Q: A lone tryptophan sits among the many charged residues of this site. What is the target, and what is the binder?

A: The target is a PilT domain protein from Metallosphaera: MRVLLDTSFVLPVLGVEVKGTESSLERLSSHEVFFSEISMLEALWVLKKMSKSGTRVDMKRVKEGLLSLSGFKRVKTPLRVFYLARLNQDRHRDMIDLTLYFTALSLNMKFLTLDKELERIDDKGVIIHDLPP

The starting binder is a nanobody: QVQLVESGGRLVQTGGSLRLSCAASGDTFGGLYAGWFRQAPGKEREFVAAIRVTTGSTYYADSVAGRFTISRDNAKNTVALQMNSLKPEDTAIYYCAASLGDPRSSDPDYWGQGTQVTVSS

Here is the predicted structure of the unmutated complex.
Amino acid sequence: MRVLLDTSFVLPVLGVEVKGTESSLERLSSHEVFFSEISMLEALWVLKKMSKSGTRVDMKRVKEGLLSLSGFKRVKTPLRVFYLARLNQDRHRDMIDLTLYFTALSLNMKFLTLDKELERIDDKGVIIHDLPP
Amino acid sequence: QVQLVESGGRLVQTGGSLRLSCAASGDTFGGLYAGWFRQAPGKEREFVAAIRVTTGSTYYADSVAGRFTISRDNAKNTVALQMNSLKPEDTAIYYCAASLGDPRSSDPDYWGQGTQVTVSS
């Protein structure tokens, strides 16, 4: 299966535990896994905020996670996707979600996310919440 | 460790307004989503509102939509819930929450201790 990760699934690859990702993380190697630099930037913001809140961020695990990500494929969001995301803001508020959703749709991928809000716009069955065996 | 501290809960009359605040430990609010849940006596804890801290996108339970507003103050590292047109059924302990995943999940990564809101008729 060709699968685009959202931020909640990028974070545990970088060593940040996220509840509900555990079974999917075990199955990543059985699929063609993709990630976006959009999610990487958001993950960086989360790591920065965690450090500032007094949560210790293990930079050794982050380095190891970056090496693991080198085994995944980096997507380039088609420019028309940004237009589609803007057009659909009345259906869903979050621009990162919309951009990643339409990236996955445009590139014939599933979009792996814990957030169920996108199901309301998912006419094409792009959203998944767990990776199958 | 992230610690969340709520404030602002009190007794108010039906139709009144109240502003709750949640402060996170350190300089920033840890997590991808920050939000509010509530628990009335004898009921399960239920989702109220959330904000995606990176984009500012907001999410509301149907029961509070149009009456409650969640906001974030990045400078103060706080999240607020403005509650207008309060009803007796809004009486509950309100919990601040932070999550790296699903903002509506009743199992977020961090909880506050809670602040009591009581709406009298």

Numbering runs sequentially along each chain, not by an antibody scheme. Every structure and every shift in binding here is computed, with no measurement to confirm it.

Q: What does V53Q do in the binder's CDR2?

A: Predicted binding is stronger. Valine only grazes target K49, whereas glutamine rests against that tryptophan, W45, so the longer reach probably helps. This mutant becomes the parent sequence, on which further changes are made.

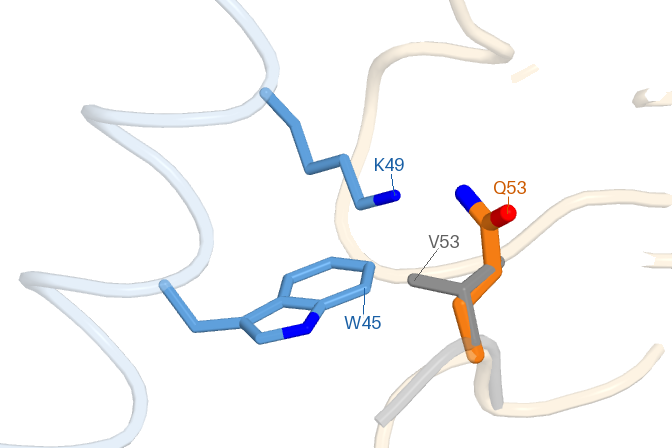
V53Q beside target W45 and K49, with the old side chain gray, the new one orange and target residues blue. Dashes in these pictures mark polar contacts in a single prediction; the text follows the consensus of the predictions, so the two can differ.

Q: And Y59R, also in CDR2?

A: The modelled interaction gets weaker, so tyrosine stays. Arginine keeps the contact with target E117 and adds salt bridges to D94, D97 and D115. However, binder D107 loses its bridge to target K19, which may offset those gains.

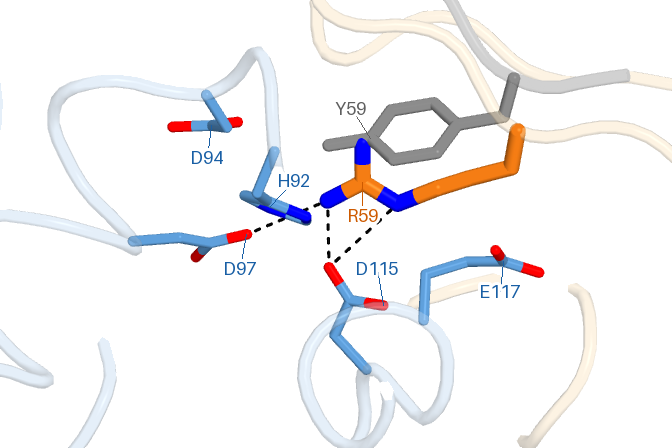
Y59R among target H92, D94, D97, D115 and E117.

Q: What about G31S in CDR1 and S99G in CDR3, with the reversal Q53V?

A: Predicted binding is far weaker, and no reliable pose emerges. The mutant gives up the glutamine that lies against target W45, but the blame cannot be assigned to one change.

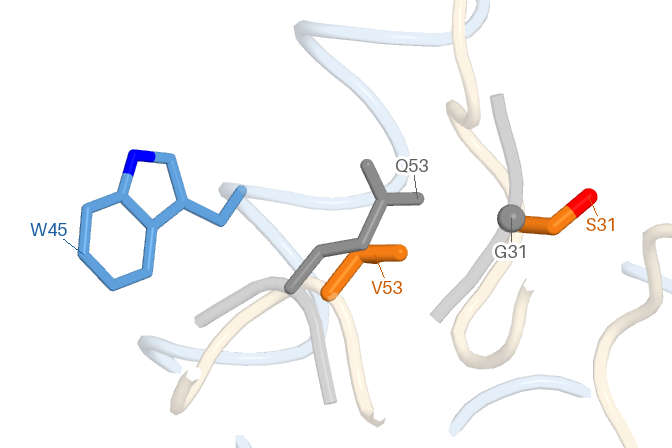
Q53V and G31S near target W45.

Q: How does R52K in CDR2 fare?

A: It weakens predicted binding and is dropped. Lysine preserves arginine's salt bridges to target E42, D94 and D97, but not its contact with I96. Binder T58 also loses a hydrogen bond to target R93. Matching the charge seems insufficient here.

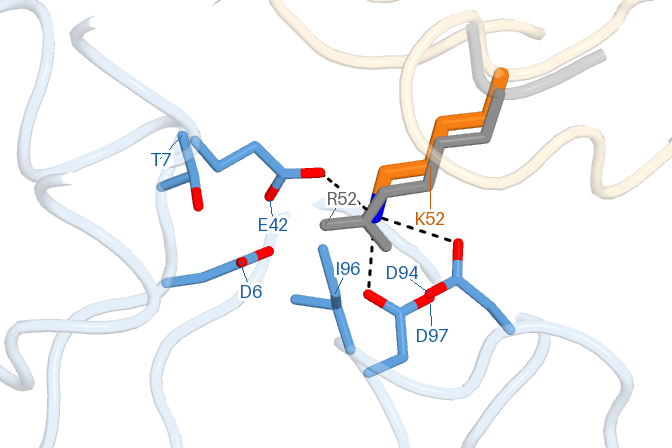
R52K with target E42, D94, I96 and D97.

Q: Suppose Y59R comes with its neighbour T58E and with Y110H in CDR3?

A: The modelled interaction gets stronger, making this the parent sequence. Binder R59 again bridges target D94, D97 and D115, and now also packs against D115. Position 58 gives up its hydrogen bond to target R93, and position 110 its faint touch on target T55. Elsewhere, framework D62 pairs with target R120, and binder Y33 hydrogen-bonds to target D115. Since Y59R alone is unfavorable, its effect appears to depend on its companions.

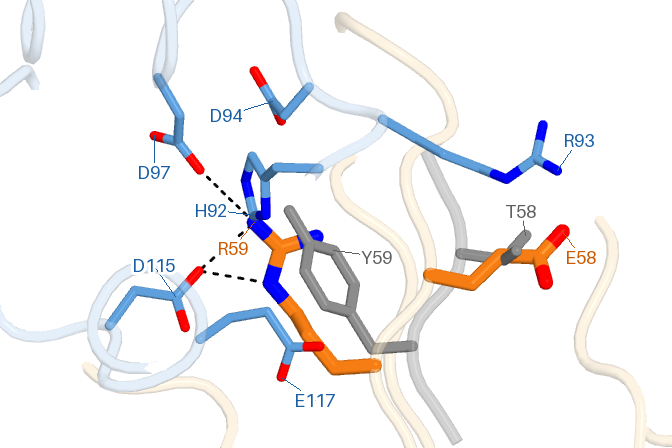
Y59R and T58E facing target R93, D94, D97, D115 and E117.

Q: What does R52K do in this background?

A: Predicted binding is essentially unchanged, and the parent sequence keeps arginine. Lysine again holds the salt bridges while losing target I96. The contacts don't clearly explain why that costs less here.

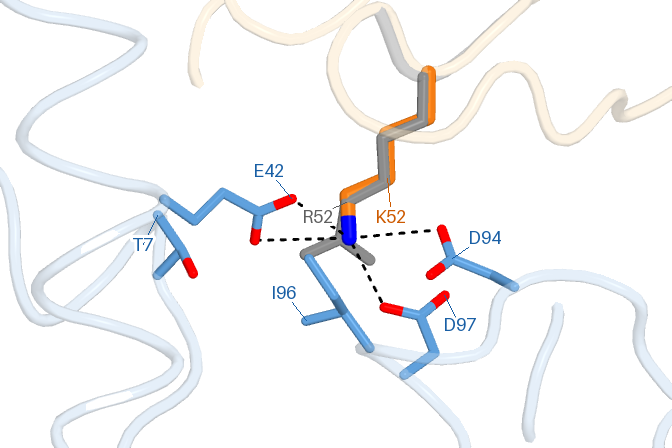
R52K beside target T7, E42, D94, I96 and D97.

Q: And S57T in CDR2, with L100F and G101H in CDR3?

A: The modelled interaction gets much weaker, and the binder cannot be placed with confidence. In the parent sequence, S57 hydrogen-bonds to target D94, and L100 nestles against target V18 and M50. Adjacent rings might crowd that spot, though no change is isolated.

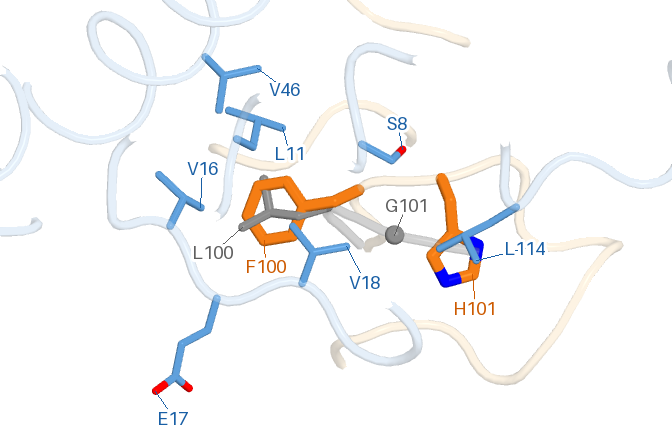
L100F and G101H near target S8, V16, V18 and L114.

Q: What happens with T28G in CDR1?

A: Predicted binding is weaker, so threonine remains. It hydrogen-bonds to target K49 and lies against target K49, K52 and S53. Glycine has no side chain and merely brushes this helix, a plausible reason for the loss.

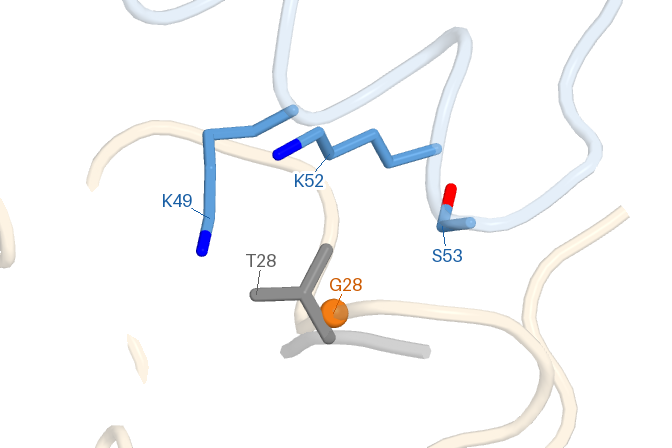
T28G against target K49, K52 and S53.

Q: What of F29Q, R52Y, L100T and P103K, spread over all three CDRs?

A: Binding is predicted to be far weaker, with no dependable pose. Tyrosine removes the positive charge facing target E42, D94 and D97, and threonine shrinks a hydrophobic contact. Either could matter, as could the other changes.

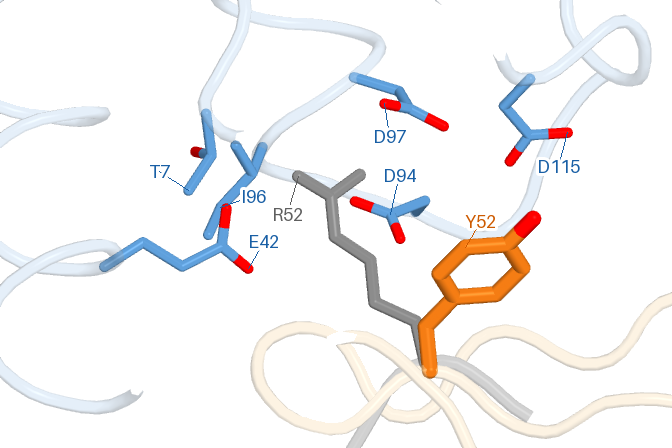
R52Y laid onto the earlier design's pose, near target E42, D94, I96 and D97.

Q: How about T28G and R52K together, plus L32H in CDR1 and S99T in CDR3?

A: Predicted binding is stronger, and all four enter the parent sequence. Binder H32 keeps leucine's contacts with target T7 and V46, though not E42. Binder K52 holds the salt bridges, G28 only skims the target, T99 makes no lasting contact, and Q53 shifts from target W45 to K49. These contacts don't explain the gain. Neither T28G nor R52K helps alone, so the credit goes to the combination.

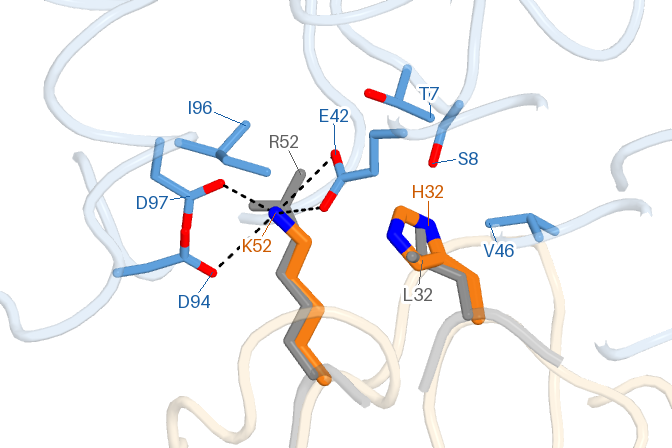
R52K and L32H with target T7, E42, V46, D94 and D97.

Q: What follows from D27S, S57R and D107N, one in each CDR?

A: The modelled interaction gets much weaker, and its geometry is uncertain. D107N removes the charge paired with target K19, while S57R puts a long positive side chain near target R93. Both are plausible costs, and D27S also alters a contacting residue.

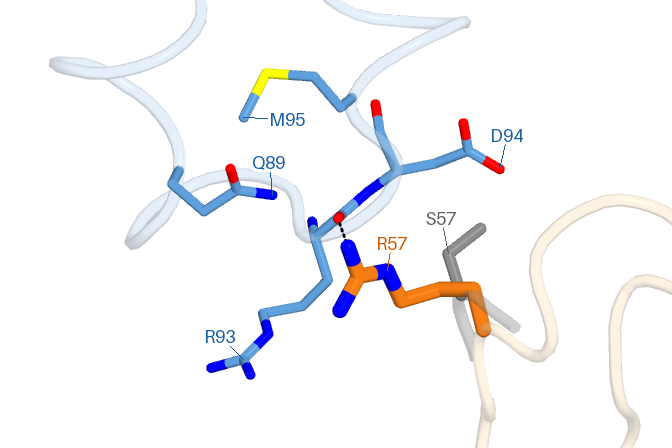
S57R near target Q89, R93, D94 and M95.

Q: And G26D and G30Q in CDR1, with L100K?

A: Predicted binding is far weaker. Binder D26 makes no steady contact, but Q30 gains hydrogen bonds to target S53 and T55. Binder K100 keeps the backbone bond to target S8 while trading M50 for V16, and binder D27 loses its backbone bond to target K52. That loss, or a charge among hydrophobic residues, may outweigh the new bonds.

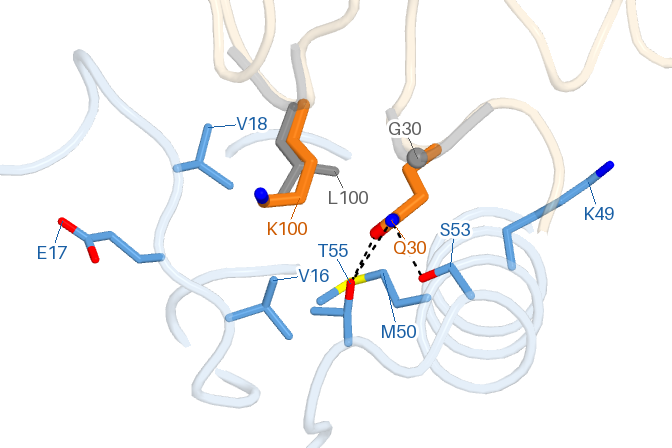
L100K and G30Q with target V16, V18, M50, S53 and T55.

Q: What do D27P, Y33W, S57Q and P103V do together?

A: They make predicted binding much weaker, leaving no trustworthy pose. In the parent sequence, D27, Y33 and S57 hydrogen-bond to target K52, D115 and D94 respectively, so several polar contacts may be disturbed at once.

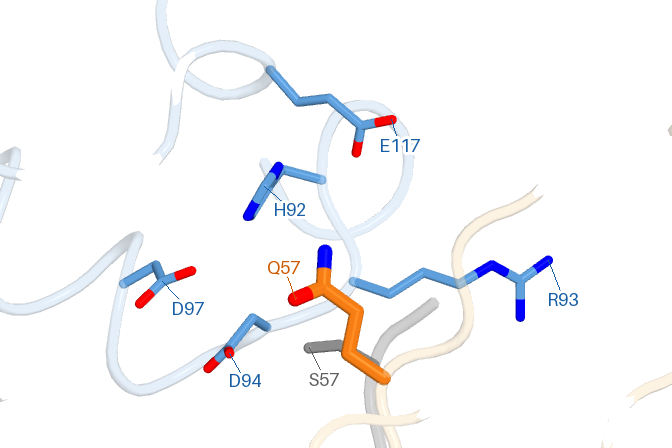
S57Q beside target H92, R93, D94, D97 and E117.

Q: What about P103E alone, in CDR3?

A: The modelled interaction gets far weaker. Proline sits against target D115, whereas glutamate brings a negative charge close to both D115 and E117. Repulsion is a likely cause, perhaps along with a looser loop. Binder Y33 and D27 also lose their hydrogen bonds to the target.

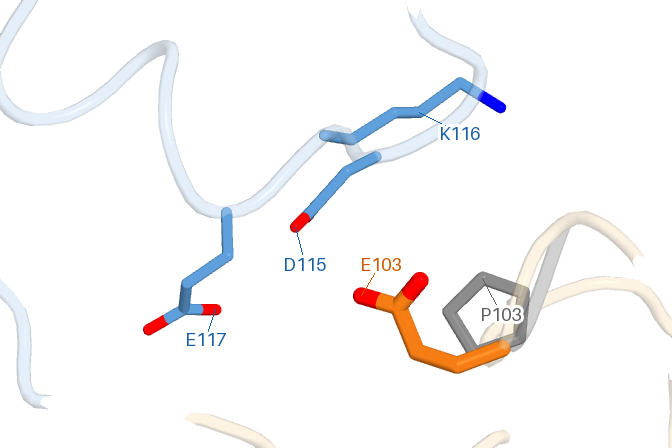
P103E next to target D115, K116 and E117.

Q: And D27F, with R104K and D109I in CDR3?

A: Much weaker binding is predicted, without a credible pose. Binder R104 pairs with target E117 in the parent sequence, and D109 with target K19. Lysine could preserve the first bridge, but isoleucine cannot make the second. Phenylalanine's share in the loss is unknown.

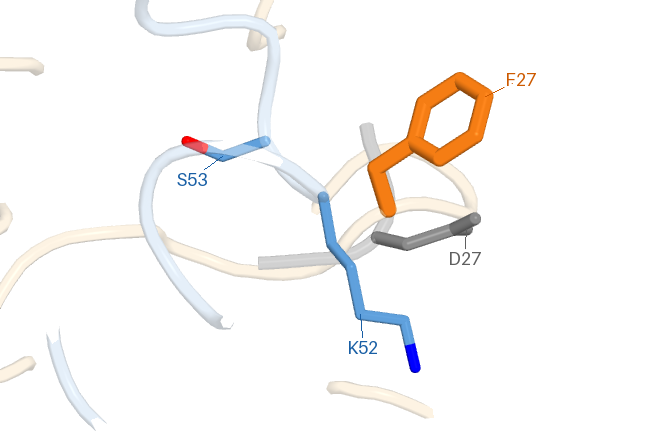
D27F beside target K52 and S53.

Q: How does the mutant with G28D, L100V and P103L fare?

A: Its predicted binding is far weaker, even though binder D28 gains a salt bridge to target K49. Position 100 loses target M50, position 103 leaves target D115, and binder D27 loses its backbone bond. Together these may cost more than the bridge supplies.

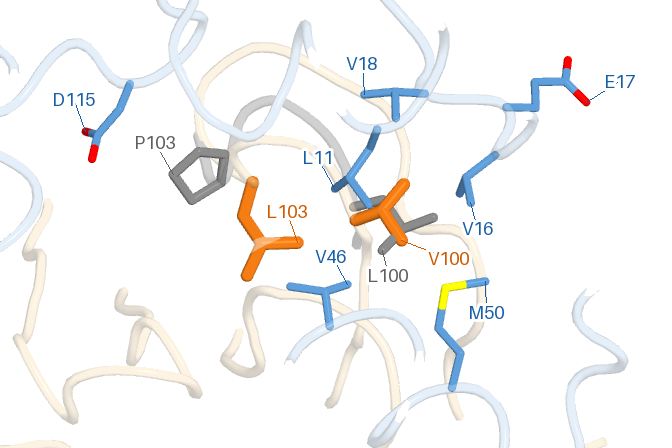
L100V and P103L with target V16, V18, M50 and D115.

Q: Which design comes out best overall?

A: The one carrying T28G, L32H, R52K, V53Q, T58E, Y59R, S99T and Y110H. Its predicted binding is far stronger than the starting nanobody's, and its interface is modelled with confidence.

Its sequence is: QVQLVESGGRLVQTGGSLRLSCAASGDGFGGHYAGWFRQAPGKEREFVAAIKQTTGSERYADSVAGRFTISRDNAKNTVALQMNSLKPEDTAIYYCAATLGDPRSSDPDHWGQGTQVTVSS

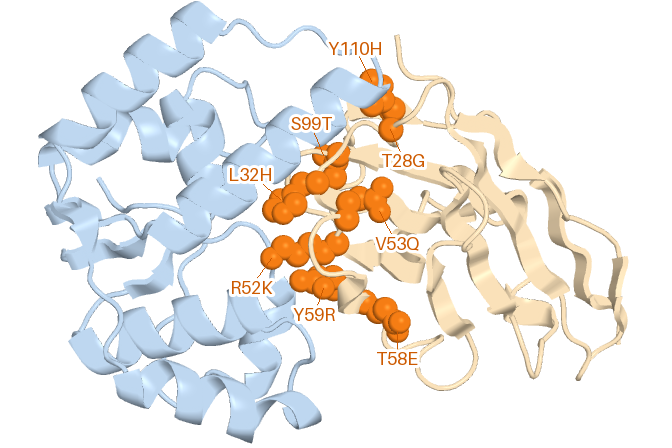
The final complex, with the target pale blue, the binder pale orange and side chains that differ from the start as orange spheres.

Q: So what does this target want from a binder?

A: The predictions favor positive side chains facing its acidic patch: lysine or arginine at binder 52 for target E42, D94 and D97, arginine at 104 for target E117, and arginine at 59 in suitable company. Around them, the binder's small polar T54, T55 and S57, together with Y33, supply hydrogen bonds. Binder aspartates at 62, 102, 107 and 109 meet target R120, K116 and K19.

They also favor glutamine over valine at 53, proline at 103, leucine at 100 against target V18 and M50, and an intact backbone bond from D27, although positions 27 and 100 change only alongside others. They argue against a negative charge at 103, and against trading established contacts for a new salt bridge or hydrogen bond.